User: The target is a bacterial OB-fold domain-containing protein from an unclassified Herbaspirillum: MIKIPALLGMTLVLLAGQAVAQYTGPSQNPAITDVARASKSADKSQVLLEGLLVSKVRDEHYIFQDYTGAIEVEIDHKRFPTTPVSEKTRVRLQGEVDKDFGSNATIDVKQVTVLQ

The starting design is a 70-residue minibinder: SREEVMAIIAEASKFSVELHDSIEERLKSAGVGPGTLEEIMETVEESLMEALAELRKELEAEMAKRAANQ

Here is the predicted structure of the unmutated complex.
């Protein structure tokens, strides 16, 4: 069944290969990489953000801050890191914009990586 | 008061972006190479992010203090 591991190659490559110059593989869609841009983006736009979870506003909901602004993010319990995360712990969030008509954009977080 | 906090954070964030971009532009004009520029700008971004987070913390503490008064 299971040659699924090939899908893991999509792990965001994070552009490491792009440094090479020539034709590199086509990149993913351009990532939205800061809060200000994410706040203006269309529903379901993919984001890759680095910053701080500065407070928890309710169950599974946090305020995420980078140098461009703050946005509410939703992180399911099972996606949250098992190591302690404080308001000073830098994290990388991968997810997508969730925008209902008439309301502020939030981020549905798909993956959290603690940065050092 | 809550609206005031949000407005202050929005203004500070706008200033943060303007300052970040101004620093980057001046370093490029001074001939700083791309690798060194990236390292410097990463430090600038971290410092700005931390300053905004501290400002938010202080504003939220003031708001909690006012709520406790009534």
């Amino acid at each position: 069944m299971i040659k699924i591991p090939a899908l893991l190659g999509m792990t965001l490559v994070l552009l490491a290969g792009q440094a090479v110059a020539q034709y590199t593989g086509p990149s993913q869609n351009p990532a939205i990489t800061d809060v200000a841009r994410a706040s203006k983006s269309a529903d379901k736009s993919q984001v890759l953000l680095e910053g701080l979870l500065v407070s928890k506003v309710r169950d599974e909901h946090y305020i995420f801050q980078d140098y461009t602004g703050a946005i509410e993010v939703e992180i399911d319990h099972k996606r949250f890191p098992t190591t302690p995360v404080s308001e000073k712990t830098r994290v990388r969030l991968q997810g997508e914009v969730d925008k209902d008509f008439g309301s502020n954009a939030t981020i549905d977080v798909k993956q959290v990586t603690v940065l050092q | 008061s809550r609206e005031e906090v949000m407005a202050i954070i929005a203004e500070a964030s706008k200033f943060s972006v303007e300052l970040h971009d101004s620093i980057e532009e001046r370093l490029k004009s001074a001939g700083v190479g791309p690798g060194t520029l990236e390292e410097i700008m990463e430090t600038v971004e971290e410092s700005l992010m931390e300053a905004l987070a501290e400002l938010r913390k202080e504003l939220e503490a003031e708001m909690a203090k006012r709520a406790a008064n009534q």

Where do they meet?

Expert: Two binder helices lie against target strands and loops. The target's loop residue Tyr67 is central: binder Ser16 hydrogen-bonds to its backbone, while binder His20, Glu45, Leu48, Met49 and Leu52 pack around it. Nearby, binder Val17 rests on target Thr68, and binder Glu46 forms a salt bridge with target Arg90. All structures and effects here are computed from predicted complexes rather than measured.

User: Could changing the binder's Ser16 to Ala boost its affinity?

Expert: No, it is predicted to reduce binding sharply. Alanine lacks the hydroxyl that links this first-helix position to the backbone of target Tyr67, and the variant has no reliable placement. That hydrogen bond may hold the helix in register.

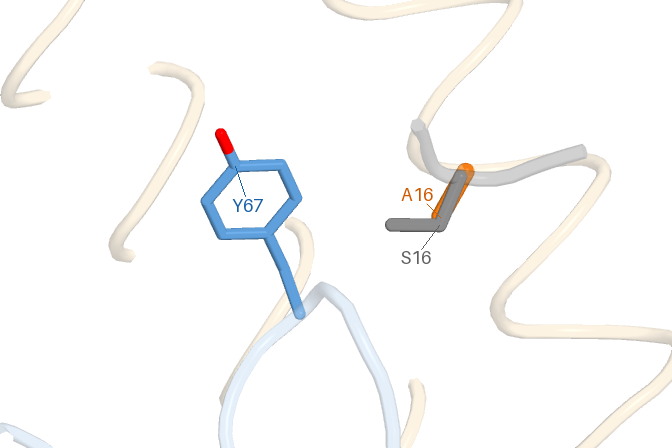
Ser16 to Ala beside target Tyr67, with the old side chain gray, the new one orange and the target's residues blue. In every panel, a dashed line is a polar contact in that particular model; the description keeps to bonds found in a majority of the models.

User: Is the Ala53 to Met variant predicted to be the better binder?

Expert: No, it is predicted to be worse. Ala53, in the second helix, only grazes target Leu52 and Val54. Methionine packs against both and target Lys88, but the binder shifts. Its Lys57 gains a salt bridge with target Glu87 while approaching the like-charged Lys88. The shift and repulsion may outweigh the added packing.

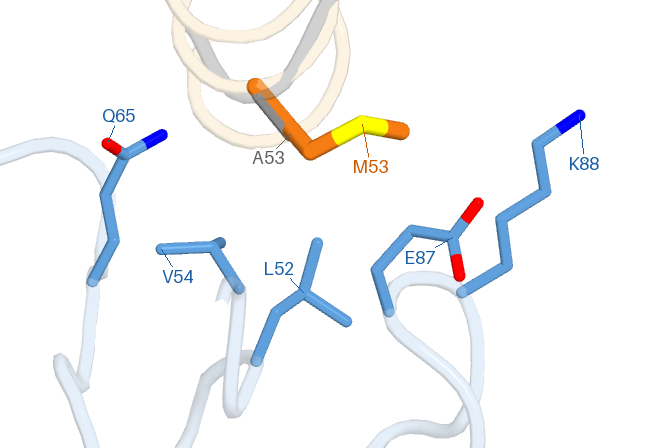
Ala53 to Met near target Leu52, Val54, Glu87 and Lys88, with the old binder laid onto the new pose.

User: Would Ser13 to Pro disrupt binding?

Expert: Yes, predicted binding weakens. Ser13 lightly brushes target Gln65, Tyr67, Thr68 and Gly69, whereas proline settles against Gly69 in a shifted pose. Proline cannot donate a backbone hydrogen bond, so it may distort the first helix just ahead of binder Ser16.

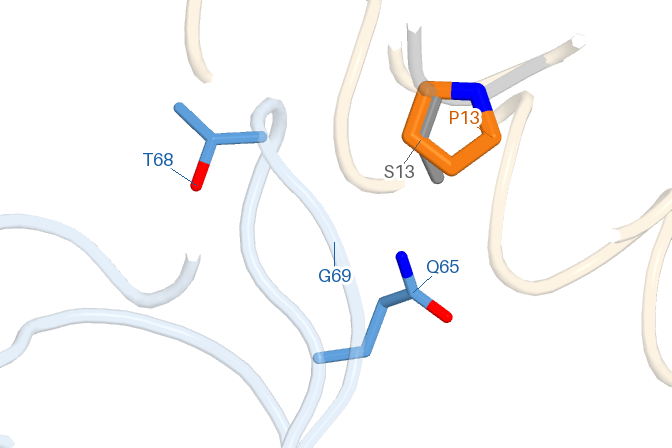
Ser13 to Pro near target Gln65, Thr68 and Gly69.

User: Does Arg56 to Lys leave binding increased, decreased or unchanged?

Expert: Greatly decreased, in the prediction. Arg56, in the second helix, only skims target Val54, Ile63, Gln65 and Ala70, yet lysine leaves the complex uncertain. The charge is retained, so arginine's reach or broad guanidinium group may matter, though such light contacts hardly explain so large a loss.

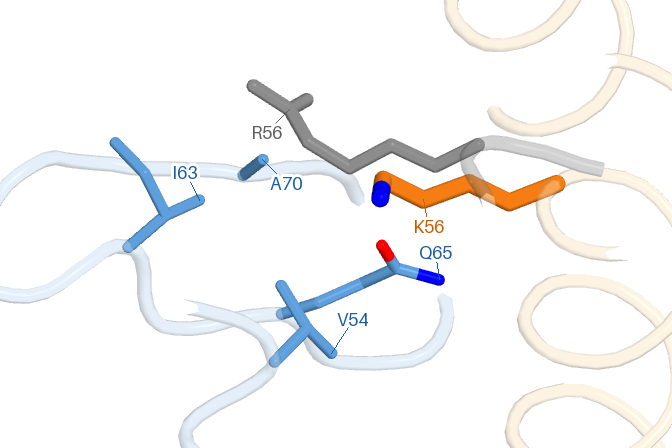
Arg56 to Lys near target Val54, Ile63, Gln65 and Ala70.

User: Could Leu48 to Trp strengthen binding?

Expert: No, binding is expected to fall steeply. Leu48 presses against target Tyr67 from the second helix, and with tryptophan no dependable pose emerges. The large, rigid indole may not fit among the binder side chains surrounding that tyrosine.

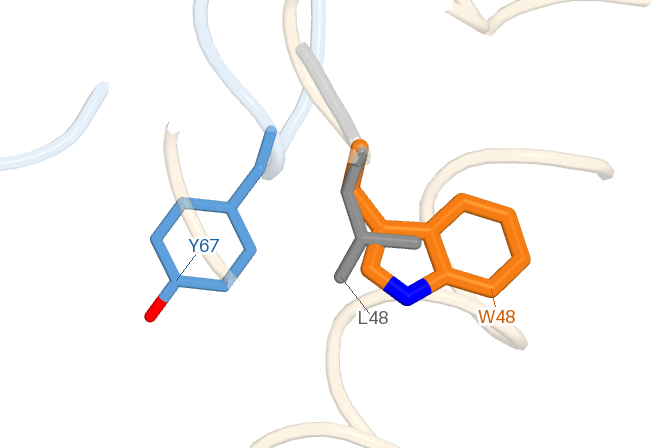
Leu48 to Trp beside target Tyr67.

User: Does changing the binder's Leu52 to Tyr make a better design?

Expert: No, it is predicted to be far worse. This second-helix leucine lies against target Gln65 and Tyr67, and the variant cannot be placed with confidence. A longer aromatic side chain with a polar tip probably suits this space poorly.

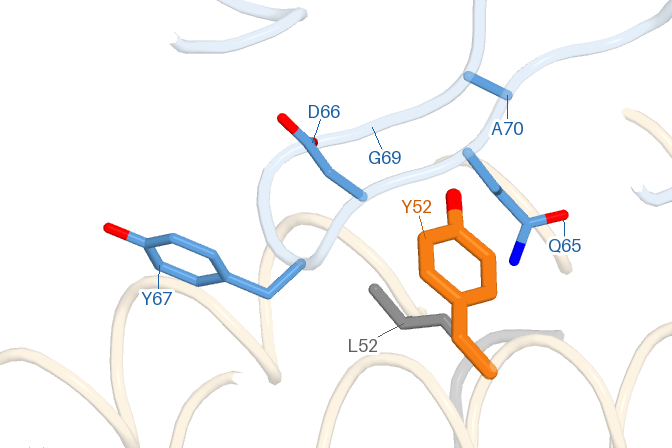
Binder Leu52 to Tyr near target Gln65, Asp66 and Tyr67.

User: Would Leu48 to Met disrupt binding?

Expert: Yes, severely, according to the prediction. Leucine's contact with target Tyr67 gives way to an uncertain arrangement. Methionine is also hydrophobic and similar in size, so together with the tryptophan result this suggests that leucine's branched shape matters.

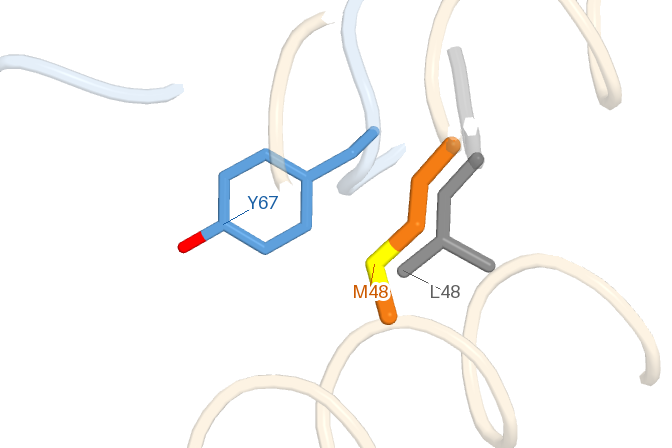
Leu48 to Met beside target Tyr67.

User: How would you classify the effect of Met49 to Lys?

Expert: As a large decrease in predicted binding. Met49 reaches from the second helix across target Gly51, Leu52, Asp66, Tyr67 and Arg90. Lysine yields no trustworthy complex, plausibly because it would bury a positive charge close to that arginine.

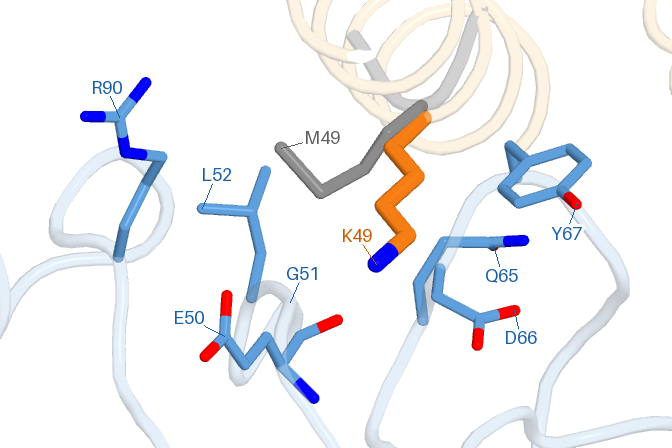
Met49 to Lys near target Gly51, Leu52, Asp66, Tyr67 and Arg90, with the variant laid onto the earlier design's pose.

User: Could Met49 to Tyr boost affinity?

Expert: No, modelled binding drops sharply. Methionine's broad contact around target Leu52, Tyr67 and Arg90 has no reliable replacement. Tyrosine is uncharged, so charge alone cannot explain both substitutions here. The position seems to need a side chain that is both flexible and nonpolar.

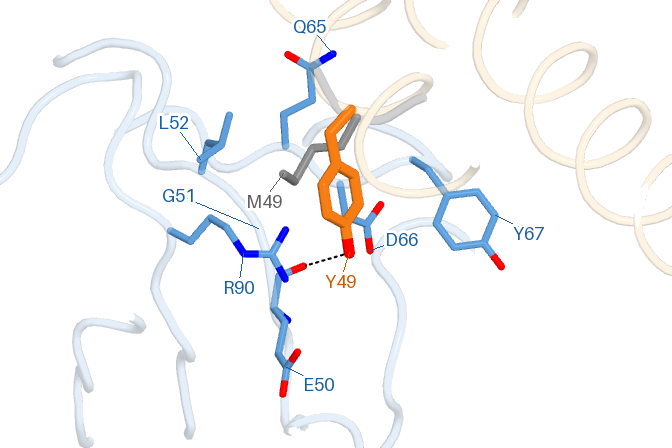
Met49 to Tyr near target Gly51, Leu52, Asp66, Tyr67 and Arg90.

User: Is the Leu48 to Arg variant the better binder?

Expert: No, it is predicted to be much worse, and its position on the target is unresolved. Arginine puts a long, charged chain where leucine meets target Tyr67. Like tryptophan and methionine, it probably fails to reproduce leucine's compact fit.

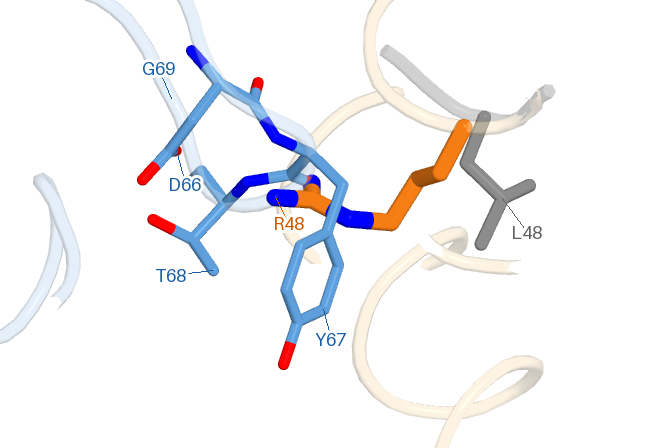
Leu48 to Arg near target Asp66, Tyr67, Thr68 and Gly69, with the variant laid onto the earlier design's pose.

User: Would Glu45 to Asp disrupt binding?

Expert: Yes, the predicted loss is large. Glu45, in the second helix, leans on target Tyr67, while the aspartate variant finds no convincing pose. Aspartate keeps the charge but is one methylene shorter and less favorable in helices, so reach or helix stability may be responsible.

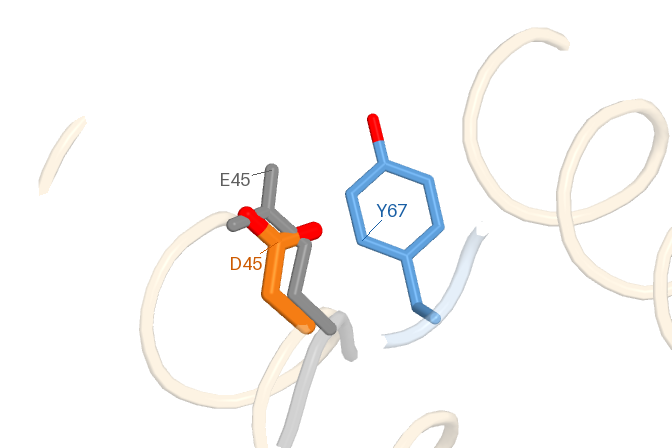
Glu45 to Asp beside target Tyr67.

User: Is binding increased, decreased or unchanged with His20 to Ala?

Expert: Predicted binding is greatly decreased. His20 meets target Tyr67 from the first helix, and without its ring the binder's placement becomes uncertain. Alanine's methyl group is probably too small to cover that side of the tyrosine.

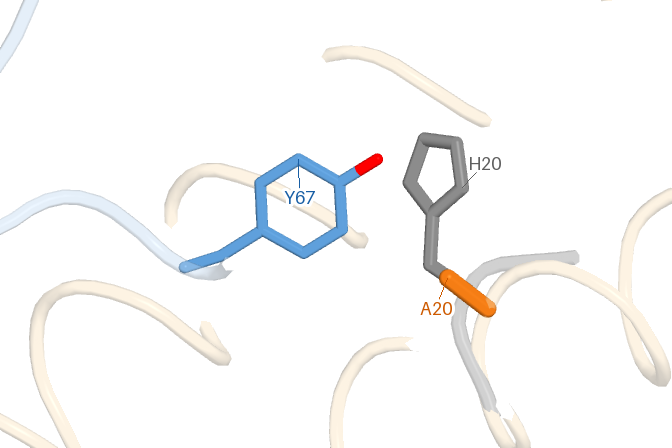
His20 to Ala beside target Tyr67.

User: Could Glu46 to Ile strengthen binding?

Expert: Yes, it is predicted to, and this becomes the best design so far. Glu46, in the second helix, both packs against target Arg90 and pairs with its charge. Isoleucine gives up the salt bridge but keeps the packing. An exposed salt bridge often contributes little because water competes for both partners, so a hydrophobic side chain against the arginine may serve better.

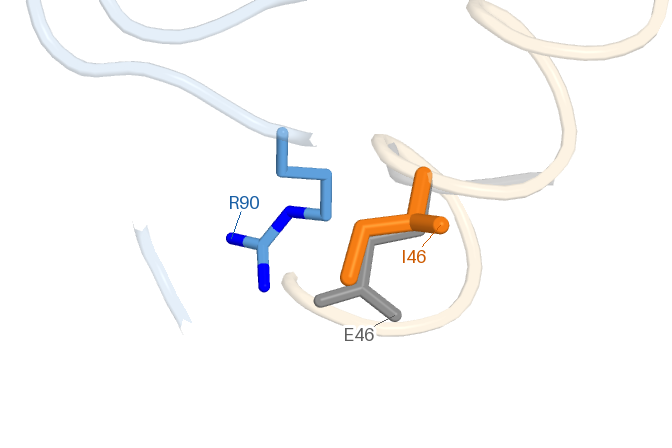
Glu46 to Ile beside target Arg90.

User: With Ile46 carried forward, is His20 to Lys an improvement?

Expert: No, it is predicted to be far worse than the best design so far. Lysine still lies against target Tyr67, as histidine does, so contact alone does not explain the loss. Alongside the alanine result, this suggests that histidine's flat ring matters.

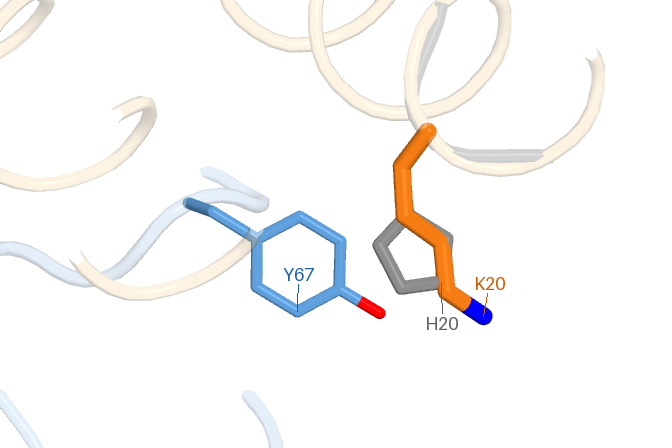
His20 to Lys beside target Tyr67, with the old binder laid onto the new pose.

User: Would Val5 to Ile disrupt binding?

Expert: No, it enhances predicted binding, and Ile5 joins Ile46 in the best design so far. Neither valine nor isoleucine makes a lasting target contact from this early position in the first helix, so the contacts do not explain the gain. An effect on the binder's own helices is possible.

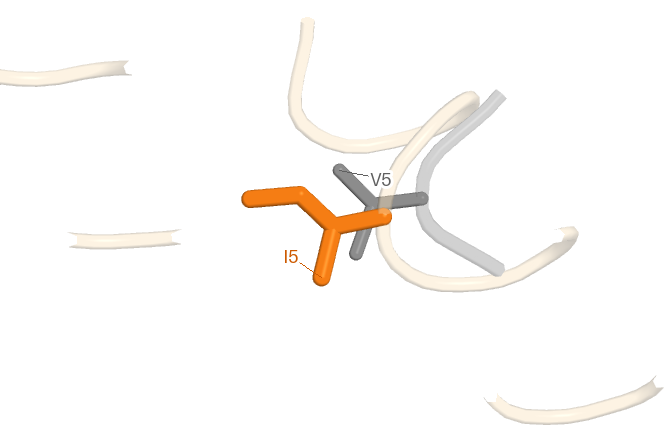
Val5 to Ile, with no target residue close enough to be drawn.

User: On the design carrying Ile5 and Ile46, how would you classify Ser16 to Ala?

Expert: Again as a large predicted decrease. Alanine loses the hydrogen bond and only grazes target Tyr67. Binder Ser13 now packs against target Thr68, and binder Val17 against target Tyr67, while binder Leu52 trades its packing on target Gln65 for a backbone hydrogen bond. These adjustments apparently cannot replace the serine's anchor, so Ser16 stays.

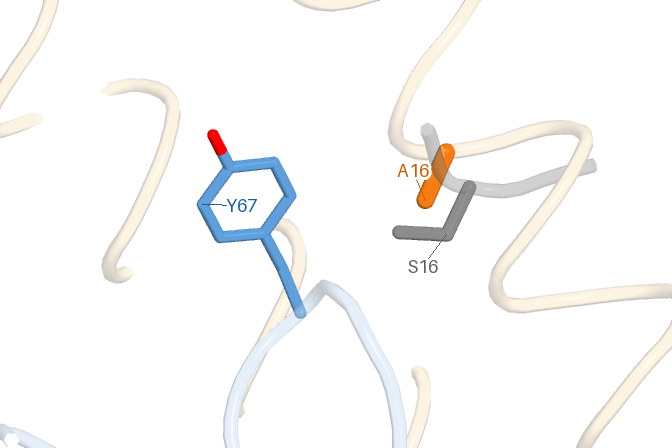
Ser16 to Ala beside target Tyr67.

User: Could Asn69 to Ser boost affinity?

Expert: No, binding is expected to stay about level. This position lies at the end of the binder's second helix, where neither polar side chain steadily engages the target. The substitution is not kept.

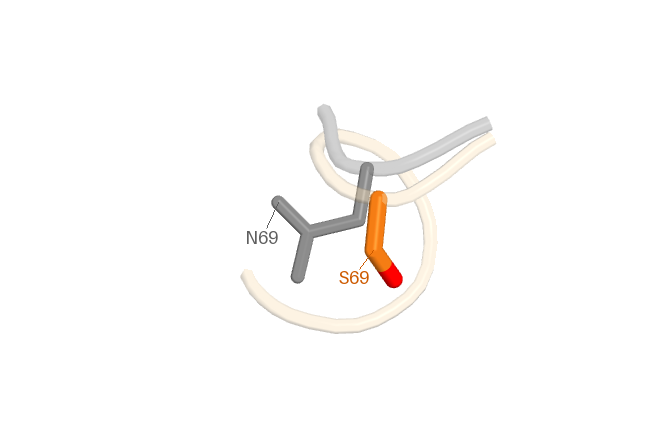
Asn69 to Ser, with no target residue close enough to be drawn.

User: Is the Gly35 to Glu variant the better binder?

Expert: No, it is predicted to be comparable. Glutamate adds a charged side chain early in the second helix, but like glycine it makes no persistent target contact, which may be why little changes. The binder keeps Gly35.

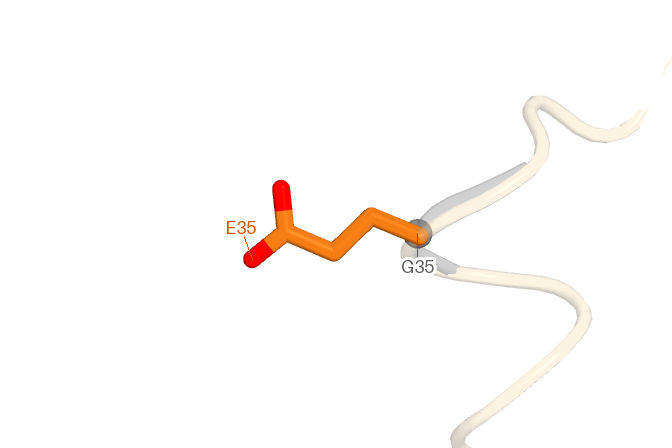
Gly35 to Glu, with the old binder laid onto the new pose and no target residue close enough to be drawn.

User: Which design is best overall?

Expert: The one combining Glu46 to Ile and Val5 to Ile: SREEIMAIIAEASKFSVELHDSIEERLKSAGVGPGTLEEIMETVEISLMEALAELRKELEAEMAKRAANQ

It is predicted to bind far better than the starting design, with a confidently modelled interface. The contacts around target Tyr67 persist, and binder Arg56 now rests against target Val54. Binder Lys57 sits near target Lys88, a possible source of repulsion.

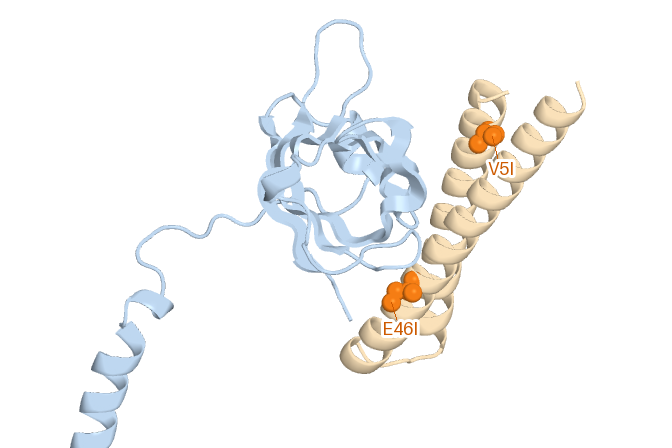
The whole final complex, with the target pale blue, the binder pale orange and the side chains that differ from the start as orange spheres.

User: What does this target want from a binder?

Expert: The predictions favor a close-fitting enclosure of target Tyr67. On the binder, that means Ser16's hydroxyl for the backbone hydrogen bond, His20's ring, Glu45's reach, branched leucines at 48 and 52, and a flexible, nonpolar Met49. Beside this core, they favor hydrophobic isoleucine over glutamate at 46, facing target Arg90, and arginine over lysine at 56. Isoleucine at 5 is also favored, for reasons the interface does not reveal.

They argue against trimming, enlarging or adding charge to the side chains around Tyr67, and against proline at binder position 13 or methionine at 53. Even conservative substitutions in the core carry large predicted costs, and extra contacts or a salt bridge do not by themselves mean stronger predicted binding.